# Side-chain variants of a minibinder against a Streptomyces STAS domain protein

This site on a STAS domain-containing protein from Streptomyces posed a mixed chemical problem. It combined a strand edge offering backbone hydrogen bonds, a helical face bearing nonpolar and small polar side chains, and scattered charges of both signs. Any partner had to balance new contacts against the cost of stripping water from polar groups.

Target sequence: MSDLRLSSSPPQEAGLEVAVAPGPRSGTVQVVVSGEIDLDNAVFLRRVLLTALVSHRGTLLVDLDRVAFCDCAGLNTLLAARCAALRAGRGLRITAAGRRVERLLDLTGTRSLFM

Starting minibinder, 79 residues: ETVRFRAVRGPGGFVEEYDISAEQLKDIVRIFREEGARNFSKEELRERYLFIRAGLPDASPEQRAALDEWARIVAAIPN

Co-folded model of the target and the binder:
Amino acid sequence: MSDLRLSSSPPQEAGLEVAVAPGPRSGTVQVVVSGEIDLDNAVFLRRVLLTALVSHRGTLLVDLDRVAFCDCAGLNTLLAARCAALRAGRGLRITAAGRRVERLLDLTGTRSLFM
Amino acid sequence: ETVRFRAVRGPGGFVEEYDISAEQLKDIVRIFREEGARNFSKEELRERYLFIRAGLPDASPEQRAALDEWARIVAAIPN
């Protein structure tokens, strides 16, 4: 197929990947998100984030630097996960973000909630 | 000890793939036993169990044993 280039650009063509591991210090969980977050996969992302809270101890340190696209469905998912984390006596922080996510946080006025 | 969750676009829509070892499942079950009912509702823990189980349709005997223990812990939580 002449479109094999799509497979060589993994964030878009791979969809969404979430890697969860113990964080760099005690009481944290590192969550690295890659790809695109949109209405089609926001439910999946929400399930993964909530599973990370149950399967690991600590505050979620969410790295979104590899997220090429994020819309309001993605933001709502992050807010819901933050609410669940707070209810469990923890937190959710965005430790890194690409330009698209930074723009969304600014436009919605929600940046301080994730700091 | 990284656990990976992927939603990959395919010809027929999304395909979900989970990379979770039997040892990681055992660690999750241990955390549930120590902390789960204090911090999460029975329904929340059941939903997480179902999510992980759905992503491991061909679970190894060791993965299955860990999943079964998860199910037992959730079932023991009062409604």

Every binding outcome here was computed from a predicted structure, and nothing was measured.

In the starting model, the binder's first strand paired with the target strand running from L16 to V20, while its first two helices lay against the target's helical face. Each trial was made on the template, meaning the best design up to that point, and was compared with it.

## Trial 1: R48V

R48V, in the binder's second helix, was predicted to boost binding greatly. The arginine had rested against target L50, T51 and V54 and formed a hydrogen bond with T51. Valine gave up that bond but kept the same neighbours, and nearby, binder E44 reached target L50 and binder E47 gained a salt bridge with target R46. A compact nonpolar side chain probably suited this largely hydrophobic patch better than a long, charged one. The variant became the template.

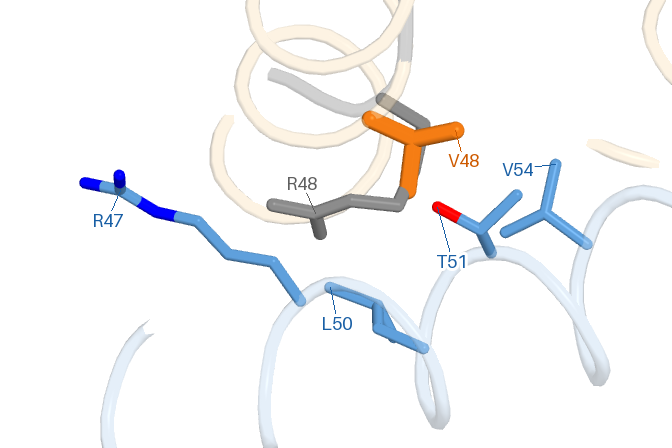
R48V beside target R47, L50, T51 and V54, with the old side chain in gray, the new one in orange and target residues in blue. Dashes in these pictures mark polar contacts in a single prediction; a bond that most other predictions lack is treated as absent in the text.

## Trial 2: R30E and E35D

Together, R30E and E35D in the first helix left predicted binding about the same. Binder R30 had placed a positive charge near target R57, and glutamate removed that possible repulsion without finding a lasting partner. At binder position 35, the shorter aspartate preserved both the contact and the salt bridge with R57. Neither mutation was kept.

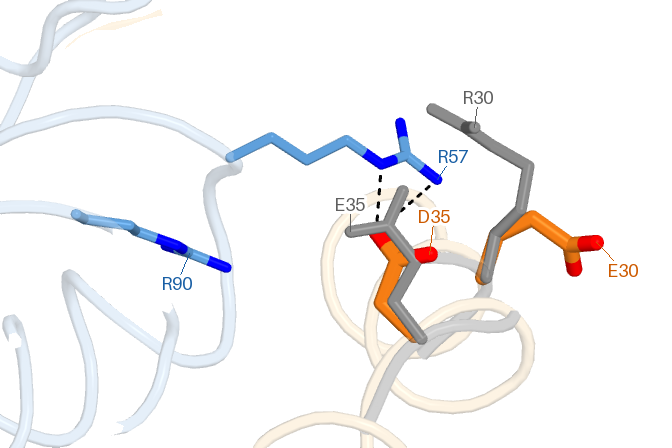
R30E and E35D, shown with target R57 and R90.

## Trial 3: F32V

F32V, also in the first helix, was predicted to boost binding. Phenylalanine had leaned on target V54, which valine only grazed. However, binder W70 in the third helix now met V54, and binder F5 reached target T51. Removing the bulky ring may have let the surrounding side chains settle closer to the target. F32V joined R48V in the template.

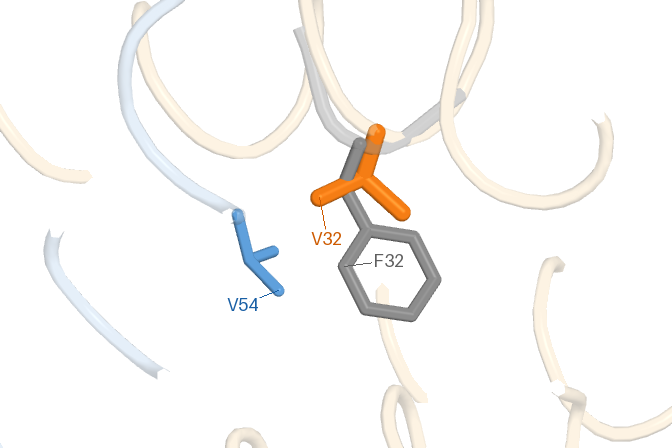
F32V, shown with target V54.

## Trial 4: F5E

F5E, in the first strand, was predicted to diminish binding sharply. Binder F5 had made a backbone hydrogen bond with target V18 while its ring lay among target V20, V48 and T51. Glutamate held none of these contacts, and the binder moved on the target. Binder T2 left target A19, binder V3 lost its backbone bond to target V20, and the salt bridge from binder R4 to target E17 broke. The ring had probably anchored the strand in a nonpolar spot that was ill suited to a carboxylate. The mutation was discarded.

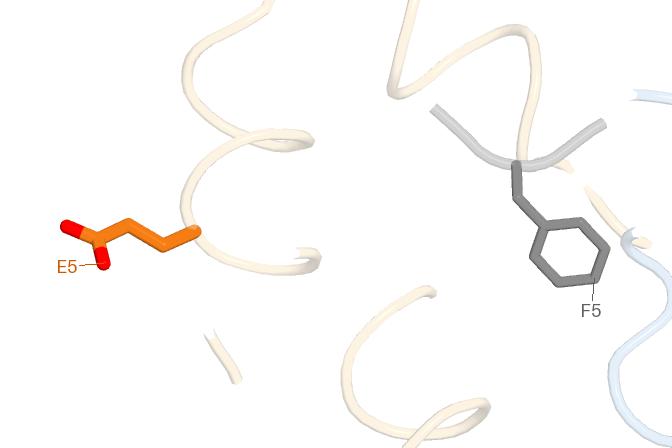
F5E, with the old binder superimposed on the new pose and no target residue near enough to draw.

## Trial 5: F14I and I31R

Pairing F14I in the second strand with I31R in the first helix made little difference to predicted binding. Binder F14 had touched target D40 and N41, whereas isoleucine had no consistent partner. Binder I31 had rested on target R57. The new arginine instead lay against target S55 and hydrogen-bonded to its backbone, but brought a positive charge close to R57. Gains and losses may have cancelled, and the template was unchanged.

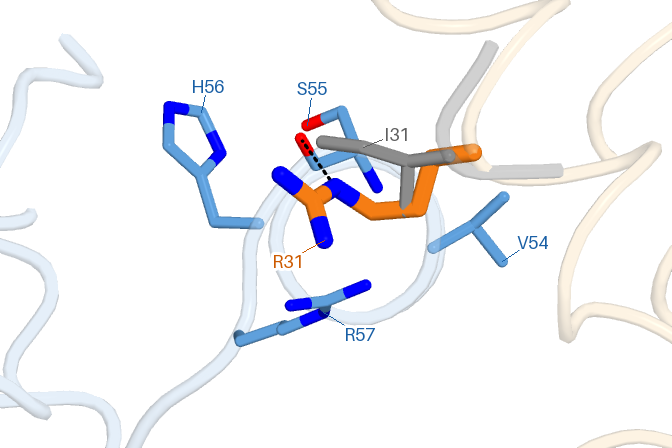
I31R, shown with target V54, S55, H56 and R57.

## Trial 6: E1M

E1M, at the binder's amino terminus, was predicted to be neutral for binding. Glutamate and methionine alike only skimmed target V20, A21 and P22, so the change from charged to nonpolar probably had little surface to act on. The template retained E1.

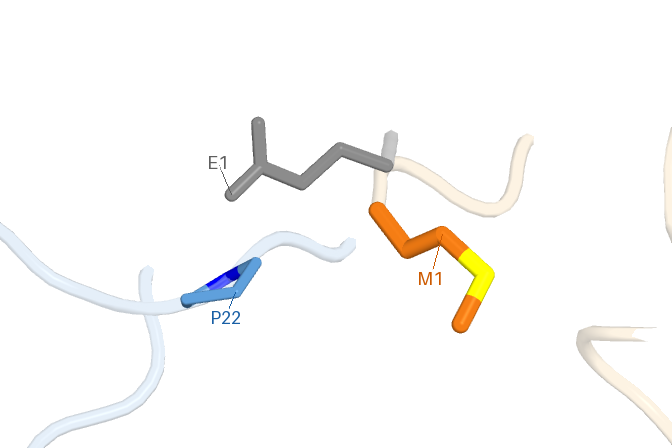
E1M, shown with target P22.

## Trial 7: E35D

On its own, E35D was predicted neither to boost nor to diminish binding. Binder E35 had both lain along target R57 and formed a salt bridge with it. Aspartate, one methylene shorter, kept only the salt bridge this time, which suggested that the extra packing added little. The mutation was not carried forward.

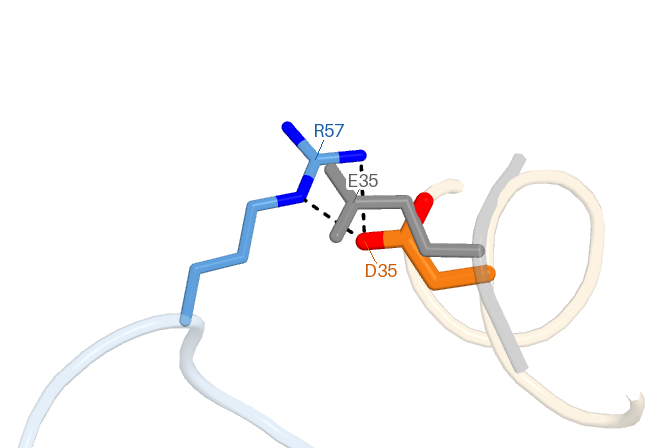
E35D, shown with target R57.

## Trial 8: E16A and E44R

Predicted binding held level with E16A in the second strand and E44R in the second helix. Alanine lost most of the contact that binder E16 had made with target F44. Binder E44 had touched target L50 and paired with target R87, while arginine did neither and sat near the similarly charged target R46. Although binder T2 picked up target A21, the changes looked mostly unfavourable, and the contacts did not explain the tolerance. Both mutations were set aside.

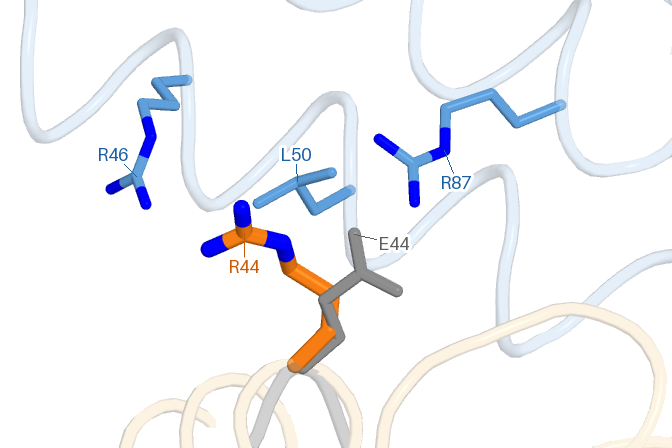
E44R, shown with target R46, L50 and R87.

## Trial 9: Y18R

Y18R, in the loop after the second strand, had no appreciable effect on predicted binding. Tyrosine had lain against target F44, which arginine scarcely reached, and the salt bridge between binder R4 and target E17 also disappeared. Neither interaction appeared essential in this setting. The template stayed as it was.

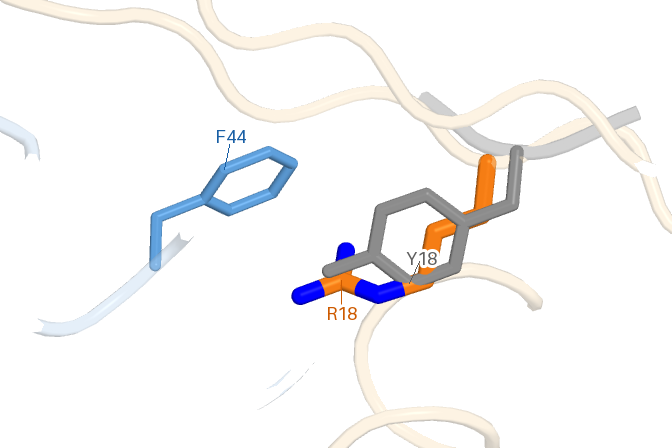
Y18R, shown with target F44.

## Trial 10: I31Q

With I31Q in the first helix, binding was predicted to stay much the same. Glutamine maintained isoleucine's contact with target R57 and added one with target S55, while binder V48 slipped away from target V54, as it had in the variant carrying I31R. Position 31 seemed to accept polar and nonpolar side chains alike. The template kept its isoleucine.

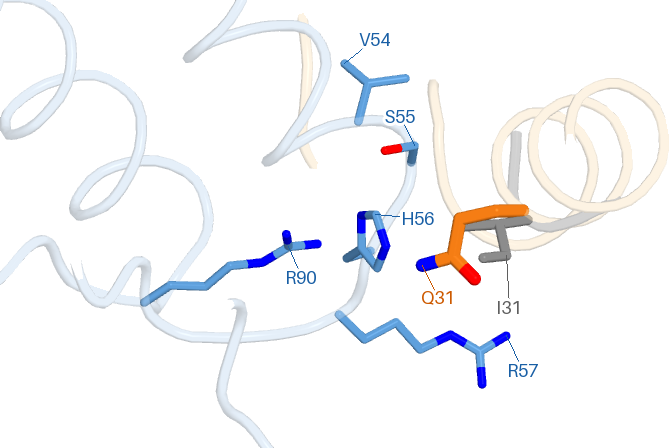
I31Q, shown with target V54, S55, H56, R57 and R90.

## Trial 11: V3L and E16P

The combination of V3L in the first strand and E16P in the second was predicted to boost binding. Leucine preserved valine's backbone hydrogen bond with target V20, and proline sat against target F44 as glutamate had. Around them, binder F14 gained contact with F44, binder E47 settled against target R47, and binder T2 moved from target A21's neighbour on the strand, A19, to A21 itself. Binder R4 lost its salt bridge with target E17, and binder F5 drew away from target T51.

Proline may have offered F44 a more rigid, less polar surface, or leucine may have adjusted the strand's seating. Removing the charge at position 16 had brought no gain in the earlier E16A and E44R pair. Neither new mutation was tested alone, so the credit belonged to the combination, and both entered the template.

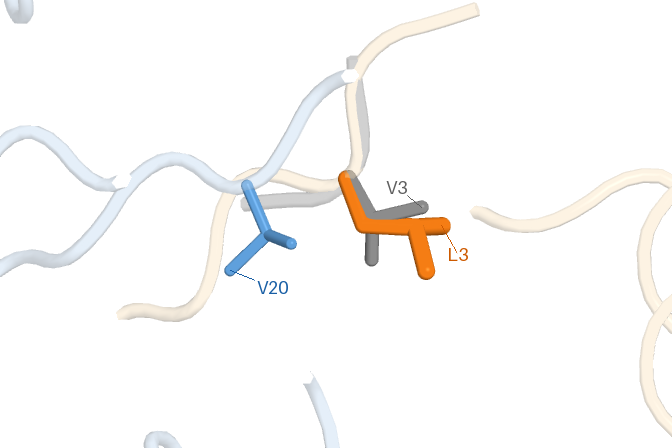
V3L, shown with target V20.

## Trial 12: E35D and N39L

Combining E35D with N39L, both in the first helix, did not noticeably move predicted binding. Aspartate again held the salt bridge with target R57 while giving up glutamate's packing. Leucine touched target A88 just as asparagine had, with no sign that a more hydrophobic partner helped there. Neither mutation was adopted.

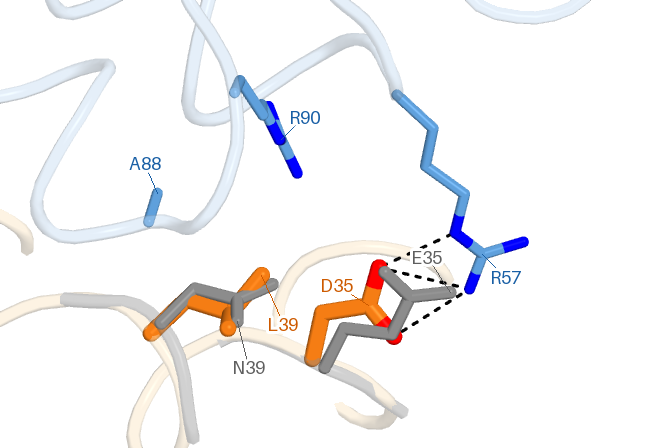
E35D and N39L, shown with target R57, A88 and R90.

## Trial 13: T2Y

T2Y, just ahead of the first strand, was predicted to leave binding essentially unchanged. Threonine had touched target A21, whereas tyrosine spread across target V20, A21, P22 and H56 and made a backbone hydrogen bond with V20. Binder R4 also recovered its salt bridge with target E17, although binder R6 lost touch with that residue. Why the broader contact brought no benefit was unclear. The template retained T2.

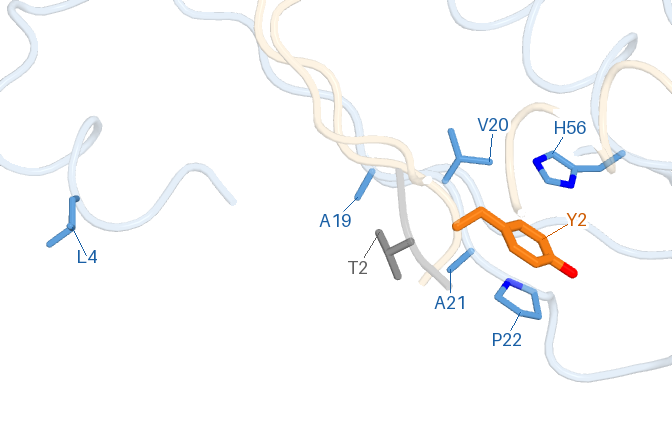
T2Y, shown with target L4, A19, V20, A21, P22 and H56.

## Trial 14: F51Q

In the second helix, F51Q was predicted to diminish binding. Phenylalanine had spanned target F44, R47 and V48, but glutamine kept only R47. Binder F14 also parted from target F44, and binder R9 lost its salt bridge with target D40. New contacts from binder L3 and F5 evidently did not compensate. A polar amide was probably a poor replacement for the ring over this nonpolar surface, and the mutation was dropped.

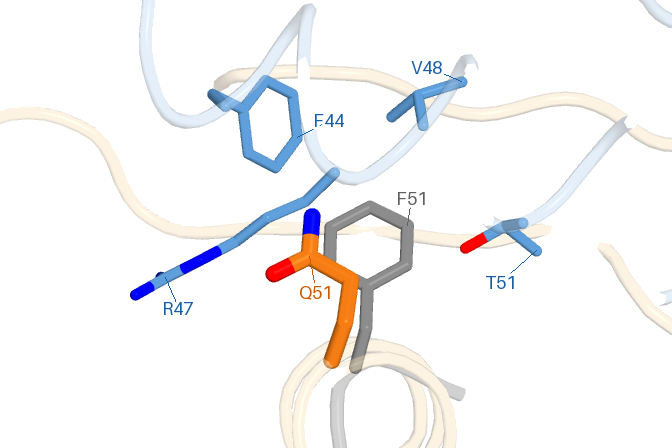
F51Q, shown with target F44, R47, V48 and T51.

## Trial 15: E44D

Predicted binding was about equal after E44D in the second helix. Aspartate still touched target L50 but no longer made glutamate's salt bridge with target R87, and binder F40 lost contact with L50. Together with the variant carrying E44R, this suggested that the salt bridge was dispensable. The template kept E44.

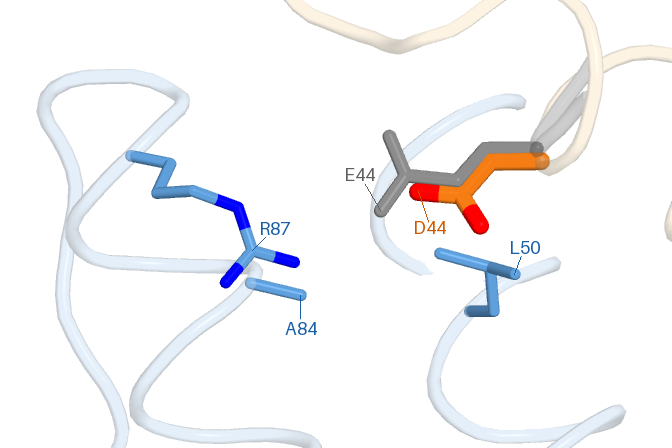
E44D, shown with target L50, A84 and R87.

## Trial 16: E1R

Reversing the first residue's charge with E1R left predicted binding where it was. Glutamate had brushed target V20, A21 and P22, and arginine brushed only V20. As with methionine, the position seemed too loosely engaged for its chemistry to matter. The mutation was not retained.

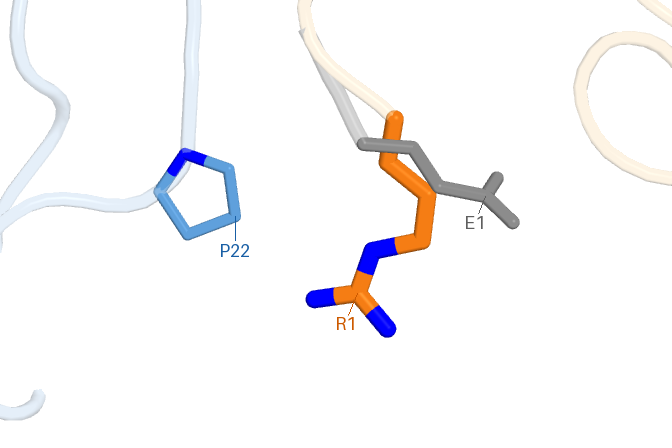
E1R, shown with target P22.

## The final design

The best design was the template from trial 11, carrying V3L, E16P, F32V and R48V. Together these mutations were predicted to boost binding greatly over the start, and the interface was modelled with confidence.

Final sequence: ETLRFRAVRGPGGFVPEYDISAEQLKDIVRIVREEGARNFSKEELREVYLFIRAGLPDASPEQRAALDEWARIVAAIPN

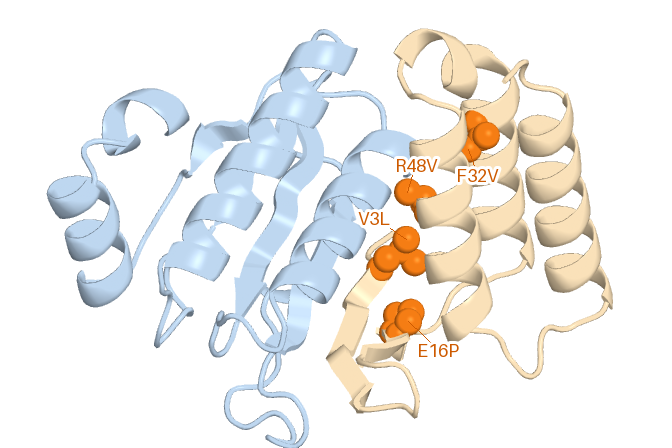
The whole final complex, with the target in pale blue, the binder in pale orange and the side chains that differ from the start as orange spheres.

## What this target wanted from a binder

The predictions favoured a paired strand beside a well-fitted hydrophobic core. The backbones of binder L3, F5 and A7 bonded to target V20, V18 and L16. Large nonpolar side chains suited binder position 5, against target V20 and V48, and position 51, against target F44, R47 and V48. Phenylalanine served at both, though each was compared with only one polar alternative.

Around target L50, T51 and V54, the models preferred compact nonpolar residues, with valine outperforming arginine at binder position 48 and phenylalanine at position 32. Binder F40, L45 and W70 completed that surface but were not varied. Leucine at binder position 3 and proline at 16 were favoured as a pair.

The rim appeared more permissive. Either acidic residue at binder position 35 could pair with target R57, and variants at binder positions 1, 2, 14, 18, 30, 31, 39 and 44, some tested only in pairs, changed predicted binding little. The predictions argued against putting charged or polar groups in place of the core aromatic rings, against bulky side chains at positions 32 and 48, and against relying on extra rim contacts for a gain.